Tuning a minibinder against a lipocalin-like protein

The target is a lipocalin-like domain-containing protein from Flavobacteriaceae, possibly just one domain of it. The binding site lies mostly on beta strands and offers an exposed strand edge, hydrophobic patches and several acidic side chains.

Target sequence: MKKPILFLALASMVAFTNCSKDDDDTDPIVGTWVSESSITPEGGETTTYKDIWIFEEDHTGAYTDTTNGQVNRETDFIWTKTDEGYEVDYAEEGVRNNETFTIGELLGETTLEKGGALIAMKE

The starting minibinder, 63 residues long: QYTINNTTIKLIIIAIRDIIKAIREGASEKEIERLIKLLKRLLRYNKRQNEKALRRAAAQANQ

This is the structural model for those sequences.
């Protein structure tokens, strides 16, 4: 049975086709963006904090913040590309205020930015 | 009393190494100024990330 080989070949083809498409086929905001920080107190254990944005092609998405993998807060959102950037409208107002992001680059890393601030990096 | 690590620290180290290399190789003043400006931007990002992590840690210590 050779079905796993066909599945791997299809995945490989998808990975290589992005180089030949116009920008309007797949928006560069689509994907997963992560902000991660870790704190280790002296003589203590490390705690890792993450903020995660997932932007989908259908103009939806999800935001989650976690501590050591445990979800603290989460909300769905919708996004719109405008001349100013990527406007994000969160479904749960008490989780995060609506905001506009831009995409940047720092030392070869793709960045999610707001008002000159680094917010996250593309995973 | 804390060690904080975040993704901008890696980039700060790279930026410092790039400045040192540029100086050793005799890069133009304009190129060195560009690299220092990038380093300053990264230091500002790092400060904001550190403050956020400390606030989160303080909130959990009160549980």
């Amino acid at each position: 049975m050779k079905k796993p080989i066909l599945f791997l070949a299809l995945a490989s083809m998808v990975a290589f086709t992005n180089c030949s498409k116009d920008d309007d086929d797949t928006d560069p905001i689509v994907g997963t963006w992560v902000s991660e920080s870790s704190i280790t107190p002296e003589g203590g254990e490390t705690t890792t904090y993450k903020d995660i944005w997932i932007f989908e092609e259908d103009h939806t998405g999800a935001y989650t913040d976690t501590t050591n993998g445990q979800v603290n807060r989460e909300t769905d959102f919708i996004w719109t590309k405008t001349d100013e950037g990527y406007e994000v409208d969160y479904a749960e107002e008490g989780v995060r205020n609506n905001e506009t992001f831009t995409i940047g680059e720092l030392l070869g890393e793709t960045t999610l930015e707001k008002g000159g601030a680094l917010i996250a990096m593309k995973e | 009393q804390y060690t904080i690590n975040n993704t901008t620290i890696k980039l700060i180290i790279i930026a410092i190494r790039d400045i040192i290399k540029a100086i050793r190789e005799g890069a133009s003043e304009k190129e060195i100024e560009r690299l220092i400006k990038l380093l300053k931007r990264l230091l500002r990002y790092n400060k904001r990330q550190n403050e956020k992590a400390l606030r989160r840690a303080a909130a959990q210590a009160n549980q």

The binder's only strand pairs with the target's backbone at Ser38 and Thr40. Its first helix rests against target Leu107 and Met121, while its second runs from target Leu106 across to Tyr49. All structures and outcomes here are computed predictions, untested by experiment.

1. The first mutant changes leucine 38 to isoleucine and tyrosine 45 to tryptophan, both in the second helix. Leu38 touches target Leu107, while Tyr45 lies against Leu106, Gly116, Ala117 and Leu118. Compared with the start, the pair is predicted to enhance affinity greatly, and both mutations are kept. Ile38 adds target Leu106, and Trp45 reaches Thr111 and Glu113 while retaining a hydrogen bond to the Gly116 backbone. The larger ring may cover this patch better, though either mutation could be responsible.

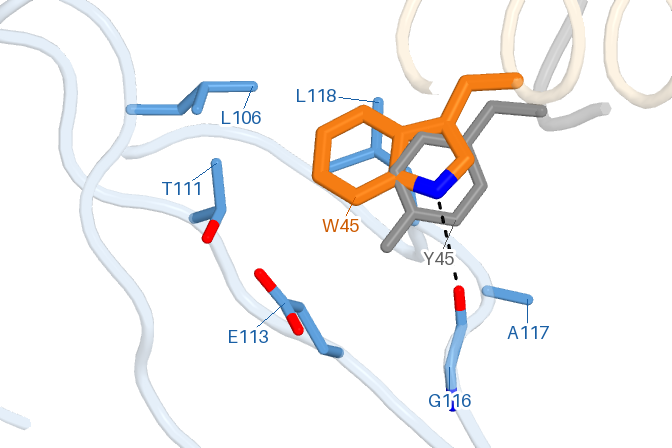
Tyrosine 45 to tryptophan, with the old side chain gray, the new one orange, and target residues including Leu106, Thr111, Glu113 and Leu118 blue. Throughout, dashed lines are the polar contacts of just the one model drawn; some don't hold up in repeat predictions, and the text doesn't count them.

2. Next come asparagine 6 to valine and arginine 56 to alanine. Asn6, in the strand, touches target Ser37. Arg56, in the second helix, leans on target Tyr49 and forms salt bridges with Asp51 and Asp65. Predicted affinity turns out far lower than for the best design so far, and the mutant cannot be placed reliably on the target. Alanine cannot pair with the aspartates, a plausible cause, although valine may contribute.

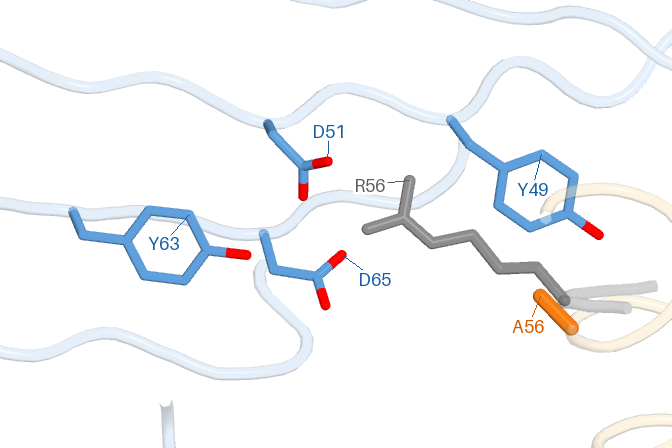
Arginine 56 to alanine, beside target Tyr49, Asp51 and Asp65.

3. This mutant takes leucine 42 to lysine and arginine 56 to tryptophan. Leu42, in the second helix, touches target Leu106, and Arg56 bridges the target's two aspartates. The predicted verdict is a severely impaired binder, with no dependable binding arrangement. Lysine brings charge to a hydrophobic contact and tryptophan removes it from an acidic one, so either could be at fault.

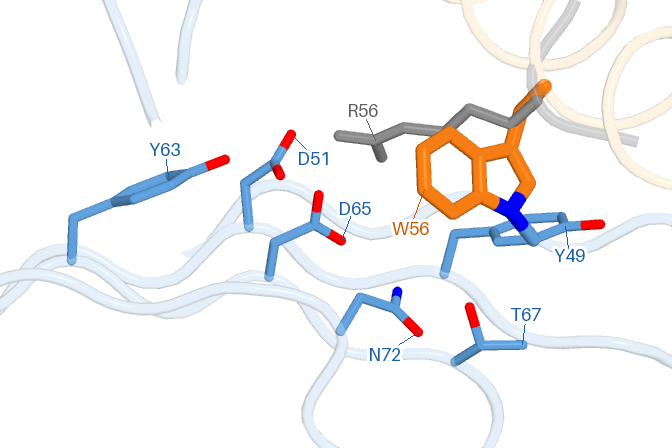
Arginine 56 to tryptophan, with target Tyr49, Asp51, Asp65 and Thr67.

4. Here the mutations are asparagine 5 to histidine and isoleucine 9 to aspartate. Asn5 pairs with target Ser38 through the backbone, and Ile9, in the first helix, has no lasting target contact. Against the best design so far, they are predicted to enhance affinity, and both carry forward. His5 keeps the backbone bond, Asp9 stays off the target, and binder Ile4 now meets target Ile39. These contacts explain little, though an aspartate near a helix's start may stabilize it.

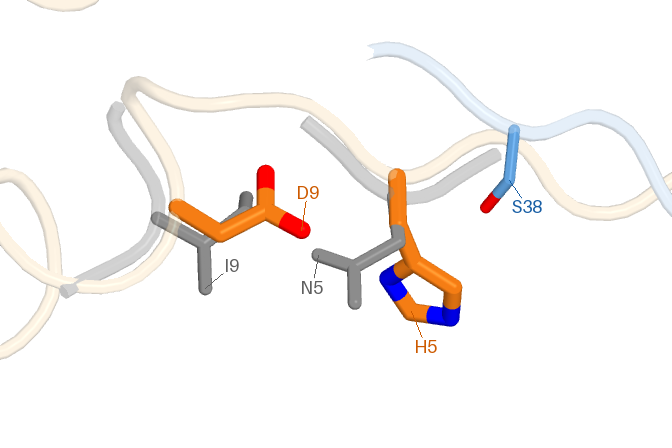
Asparagine 5 to histidine and isoleucine 9 to aspartate, with target Ser38.

5. Threonine 7 to tyrosine comes with alanine 53 to valine. Thr7, in the loop after the strand, bonds to the backbone of target Glu36 and touches Met121, while Ala53, in the second helix, touches target Ile39. Computed affinity turns out about unchanged, so neither is kept. Tyr7 adds hydrogen bonds to target Ser35 and the backbones of Ile119 and Ala120, and Val53 reaches Tyr49. The extra contacts bring no evident net gain.

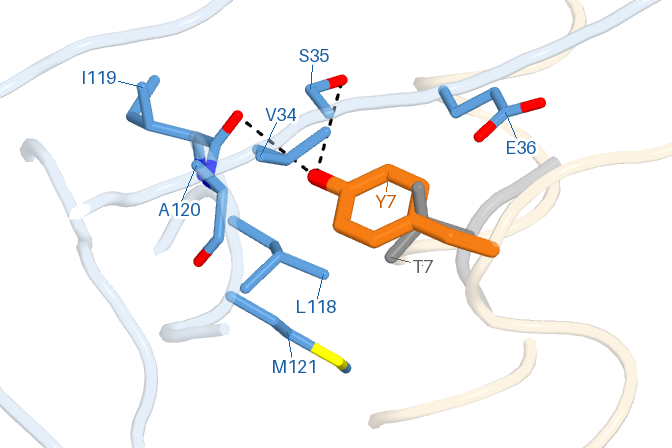
Threonine 7 to tyrosine, among target Ser35, Glu36, Leu118, Ala120 and Met121.

6. This mutant combines histidine 5 to leucine with arginine 56 to asparagine. His5 pairs with target Ser38, and Arg56 engages Tyr49, Asp51 and Asp65. The modelled verdict is a much weaker binder. Leu5 preserves the backbone bond, while Asn56 still touches Tyr49 but makes neither salt bridge. That makes the lost charge pairing the likelier cause.

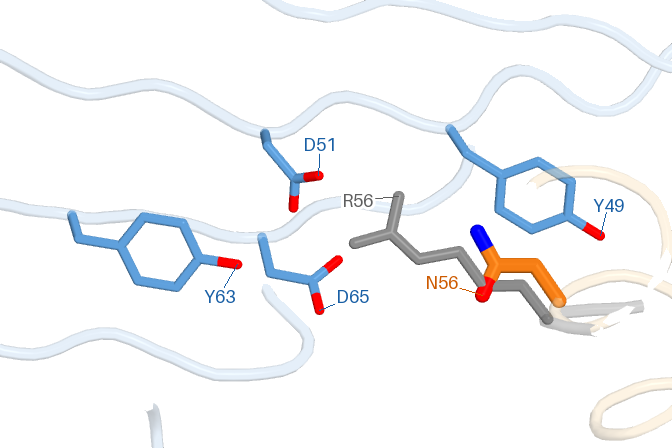
Arginine 56 to asparagine, near target Tyr49, Asp51 and Asp65.

7. A single mutation, threonine 7 to histidine, replaces the loop residue that contacts target Glu36 and Met121. Compared with the best design so far, it is predicted to reduce affinity. His7 keeps those partners and adds target Ser35 and Leu118, while binder Arg41 loses touch with target Leu106. The contacts give no clear explanation, and bulk alone seems unlikely, since the mutant carrying tyrosine here holds level.

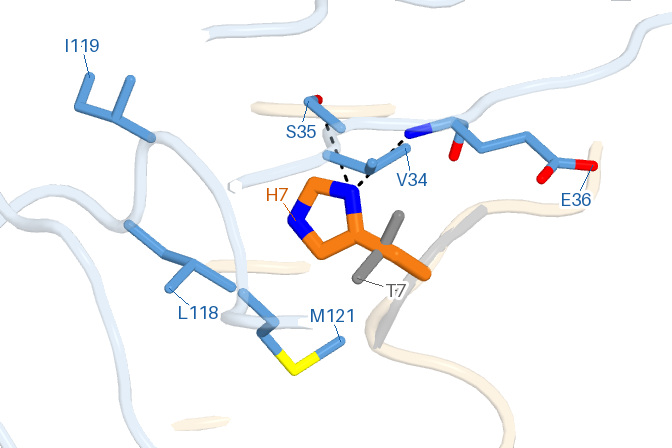
Threonine 7 to histidine, with target Ser35, Glu36, Leu118 and Met121.

8. Histidine 5 to isoleucine is paired with isoleucine 14 to lysine. His5 bonds to the backbone of target Ser38, and Ile14, in the first helix, only grazes Leu107. Predicted affinity comes out essentially the same, and neither mutation is adopted. Ile5 maintains the strand pairing, and Lys14 rests against Leu107. Position 5 probably contributes mainly through its backbone, leaving some freedom in the side chain.

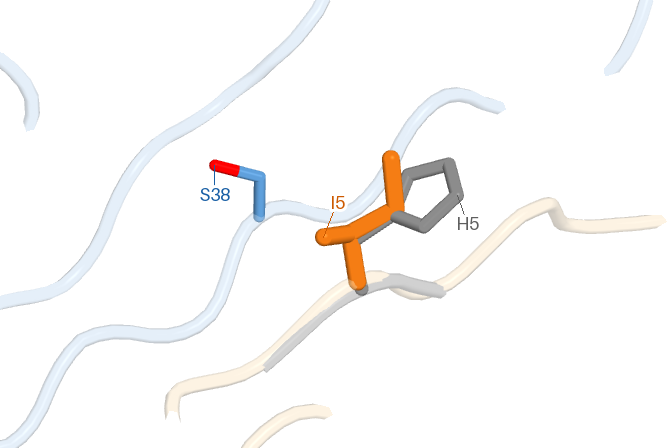
Histidine 5 to isoleucine, beside target Ser38.

9. The next pair is asparagine 6 to glutamate and alanine 53 to methionine, at positions touching target Ser37 and Ile39 respectively. The computed verdict is a greatly impaired binder. Glu6 hydrogen-bonds to Ser37, Met53 spreads across Ser37, Ile39 and Tyr49, and binder Trp45 loses target Thr111. The long methionine may push the helix out of position, or the new charge may suit this acidic target poorly.

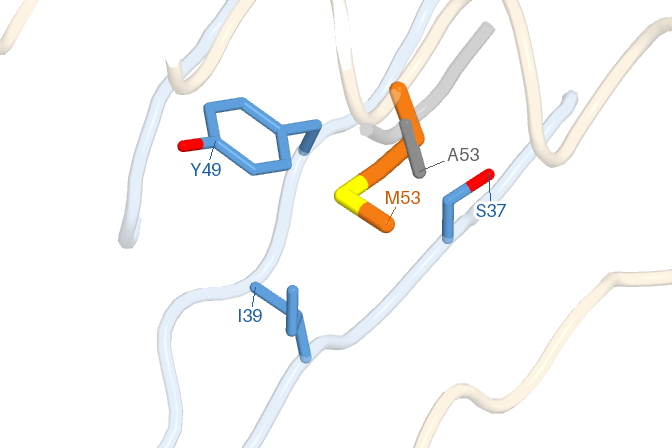
Alanine 53 to methionine, with target Ser37, Ile39 and Tyr49.

10. Leucine 11 to alanine changes a first-helix residue that sits against target Leu107, Glu109 and Met121. Relative to the best design so far, it is predicted to reduce affinity. Ala11 merely brushes Leu107, suggesting that this patch needs leucine's hydrophobic reach. A new salt bridge from binder Arg41 to target Glu113 does not make up the difference.

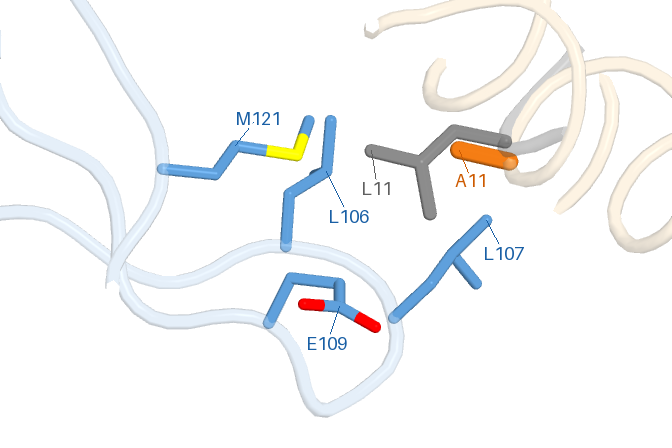
Leucine 11 to alanine, facing target Leu107, Glu109 and Met121.

11. Glutamine 49 to leucine replaces a second-helix residue that hydrogen-bonds to target Ser35. Modelled affinity turns out higher, and the mutation is kept. Leu49 gives up that bond and makes only light contact with target Ser35, Ser37 and Leu118. Such slight contacts hardly explain the gain, but a nonpolar side chain may cost less to shield from water than an amide.

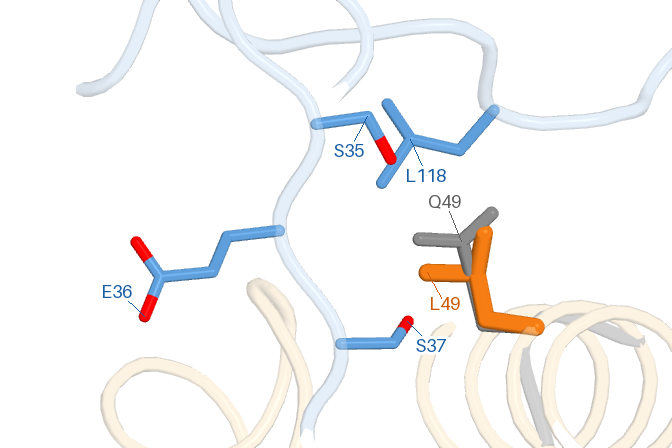
Glutamine 49 to leucine, near target Ser35, Ser37 and Leu118.

12. Isoleucine 16 to threonine alters a first-helix position with no persistent target contact. The predicted verdict is an equivalent binder, and Ile16 stays. Threonine also remains clear of the target, which probably explains why a smaller, more polar residue matters so little.

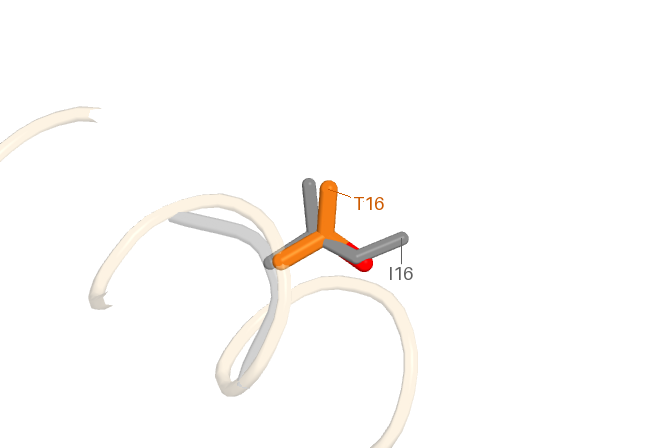
Isoleucine 16 to threonine, with no target residue near enough to draw.

13. Tryptophan 45 to lysine replaces the ring lying across target Leu106, Thr111, Glu113, Ala117 and Leu118. Compared with the best design so far, it is expected to reduce affinity. Lys45 retains Leu106, Leu118 and the bond to the Gly116 backbone but loses the rest, and binder Ile38 parts from Leu106. A narrow, flexible chain seems a poor substitute for a broad ring, and its charge forms no salt bridge with Glu113.

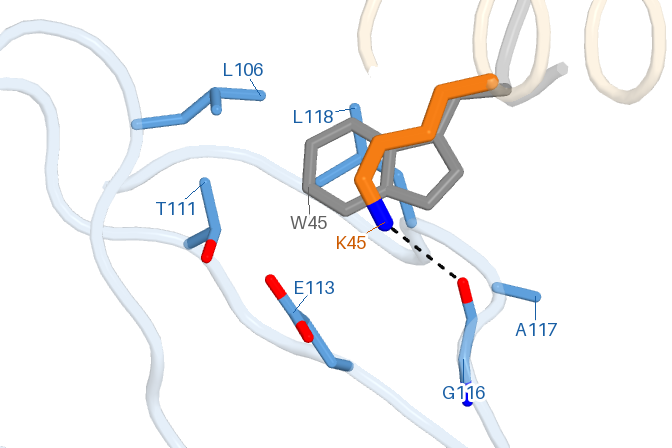
Tryptophan 45 to lysine, among target Leu106, Thr111, Glu113, Gly116 and Leu118.

14. Asparagine 6 to lysine accompanies arginine 56 to tyrosine. Asn6 touches target Ser37, and Arg56 meets Tyr49 and both aspartates. Predicted affinity turns out far lower. Lys6 still touches Ser37, and Tyr56 lies against Tyr49 and hydrogen-bonds to Asp65, but both salt bridges vanish. Binder Trp45 also loses target Leu106 and Thr111. A neutral hydrogen bond may be unable to replace the charge pairing, though lysine could share the blame.

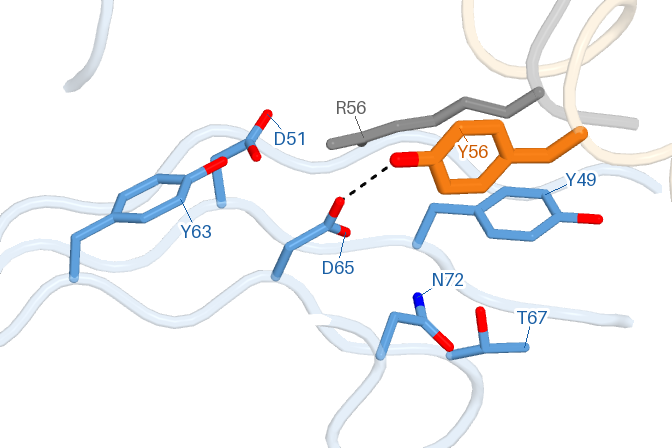
Arginine 56 to tyrosine, with target Tyr49, Asp51, Asp65 and Thr67.

15. This mutant changes tyrosine 2 to isoleucine and arginine 48 to glutamine. Tyr2, in the strand, covers target Ile39 and Pro41, and Arg48, in the second helix, touches Ala117. The computed verdict is a comparable binder, so neither is carried forward. Ile2 only skims target Ile39, Thr40 and Pro41, while Gln48 keeps Ala117. Neither the ring nor the charge appears essential.

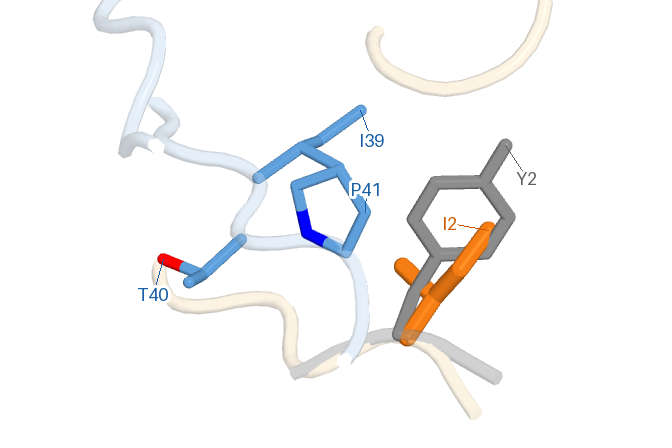
Tyrosine 2 to isoleucine, beside target Ile39, Thr40 and Pro41.

16. Glutamine 60 to alanine changes a residue late in the second helix that touches and hydrogen-bonds to target Tyr49. Against the best design so far, it is predicted to preserve affinity, and Gln60 stays. Ala60 has no lasting target contact. The original bond may be worth little because water competes for it at the interface's edge.

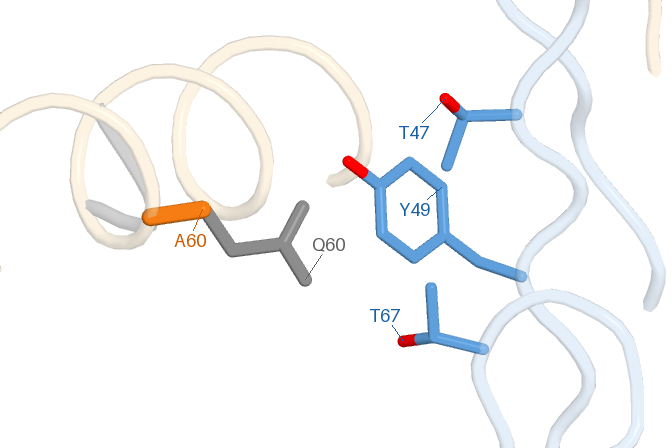
Glutamine 60 to alanine, with target Thr47, Tyr49 and Thr67.

The best design overall is mutant 11, predicted to bind far better than the start. It carries asparagine 5 to histidine, isoleucine 9 to aspartate, leucine 38 to isoleucine, tyrosine 45 to tryptophan and glutamine 49 to leucine.

Final sequence: QYTIHNTTDKLIIIAIRDIIKAIREGASEKEIERLIKILKRLLRWNKRLNEKALRRAAAQANQ

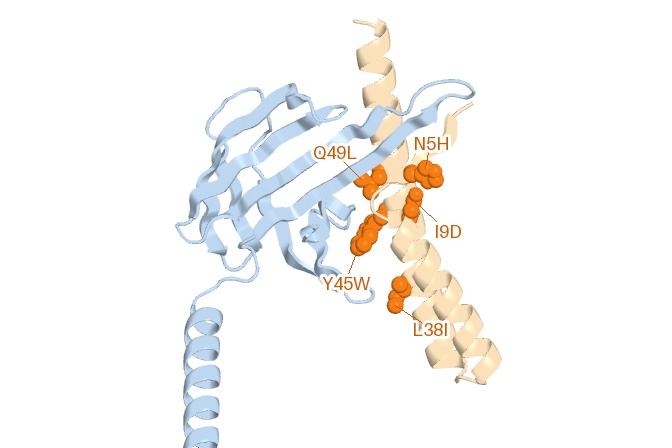
The whole final complex, with the target pale blue, the binder pale orange, and side chains that differ from the start as orange spheres.

The predictions favor a binder that pairs its backbone with the target's strand edge, from Glu36 to Glu42, and covers the hydrophobic surface around target Leu106, Leu107, Leu118 and Met121. On the binder, single mutations support leucine over alanine at 11, tryptophan over lysine at 45, and leucine over glutamine at 49. Nonpolar Ile38 and Leu42 complete that face.

They also favor arginine at binder position 56, opposite target Asp51 and Asp65. Every mutant lacking it fares far worse, although each carries a second mutation. The same caveat applies to keeping Asn6, Leu42 and a small residue at 53. Binder positions 2, 5, 14, 16, 48 and 60 appear more forgiving. The changes to avoid, on these predictions, are removing the charge at 56, trimming the hydrophobic cover at 11 or 45, and putting histidine in place of threonine at 7.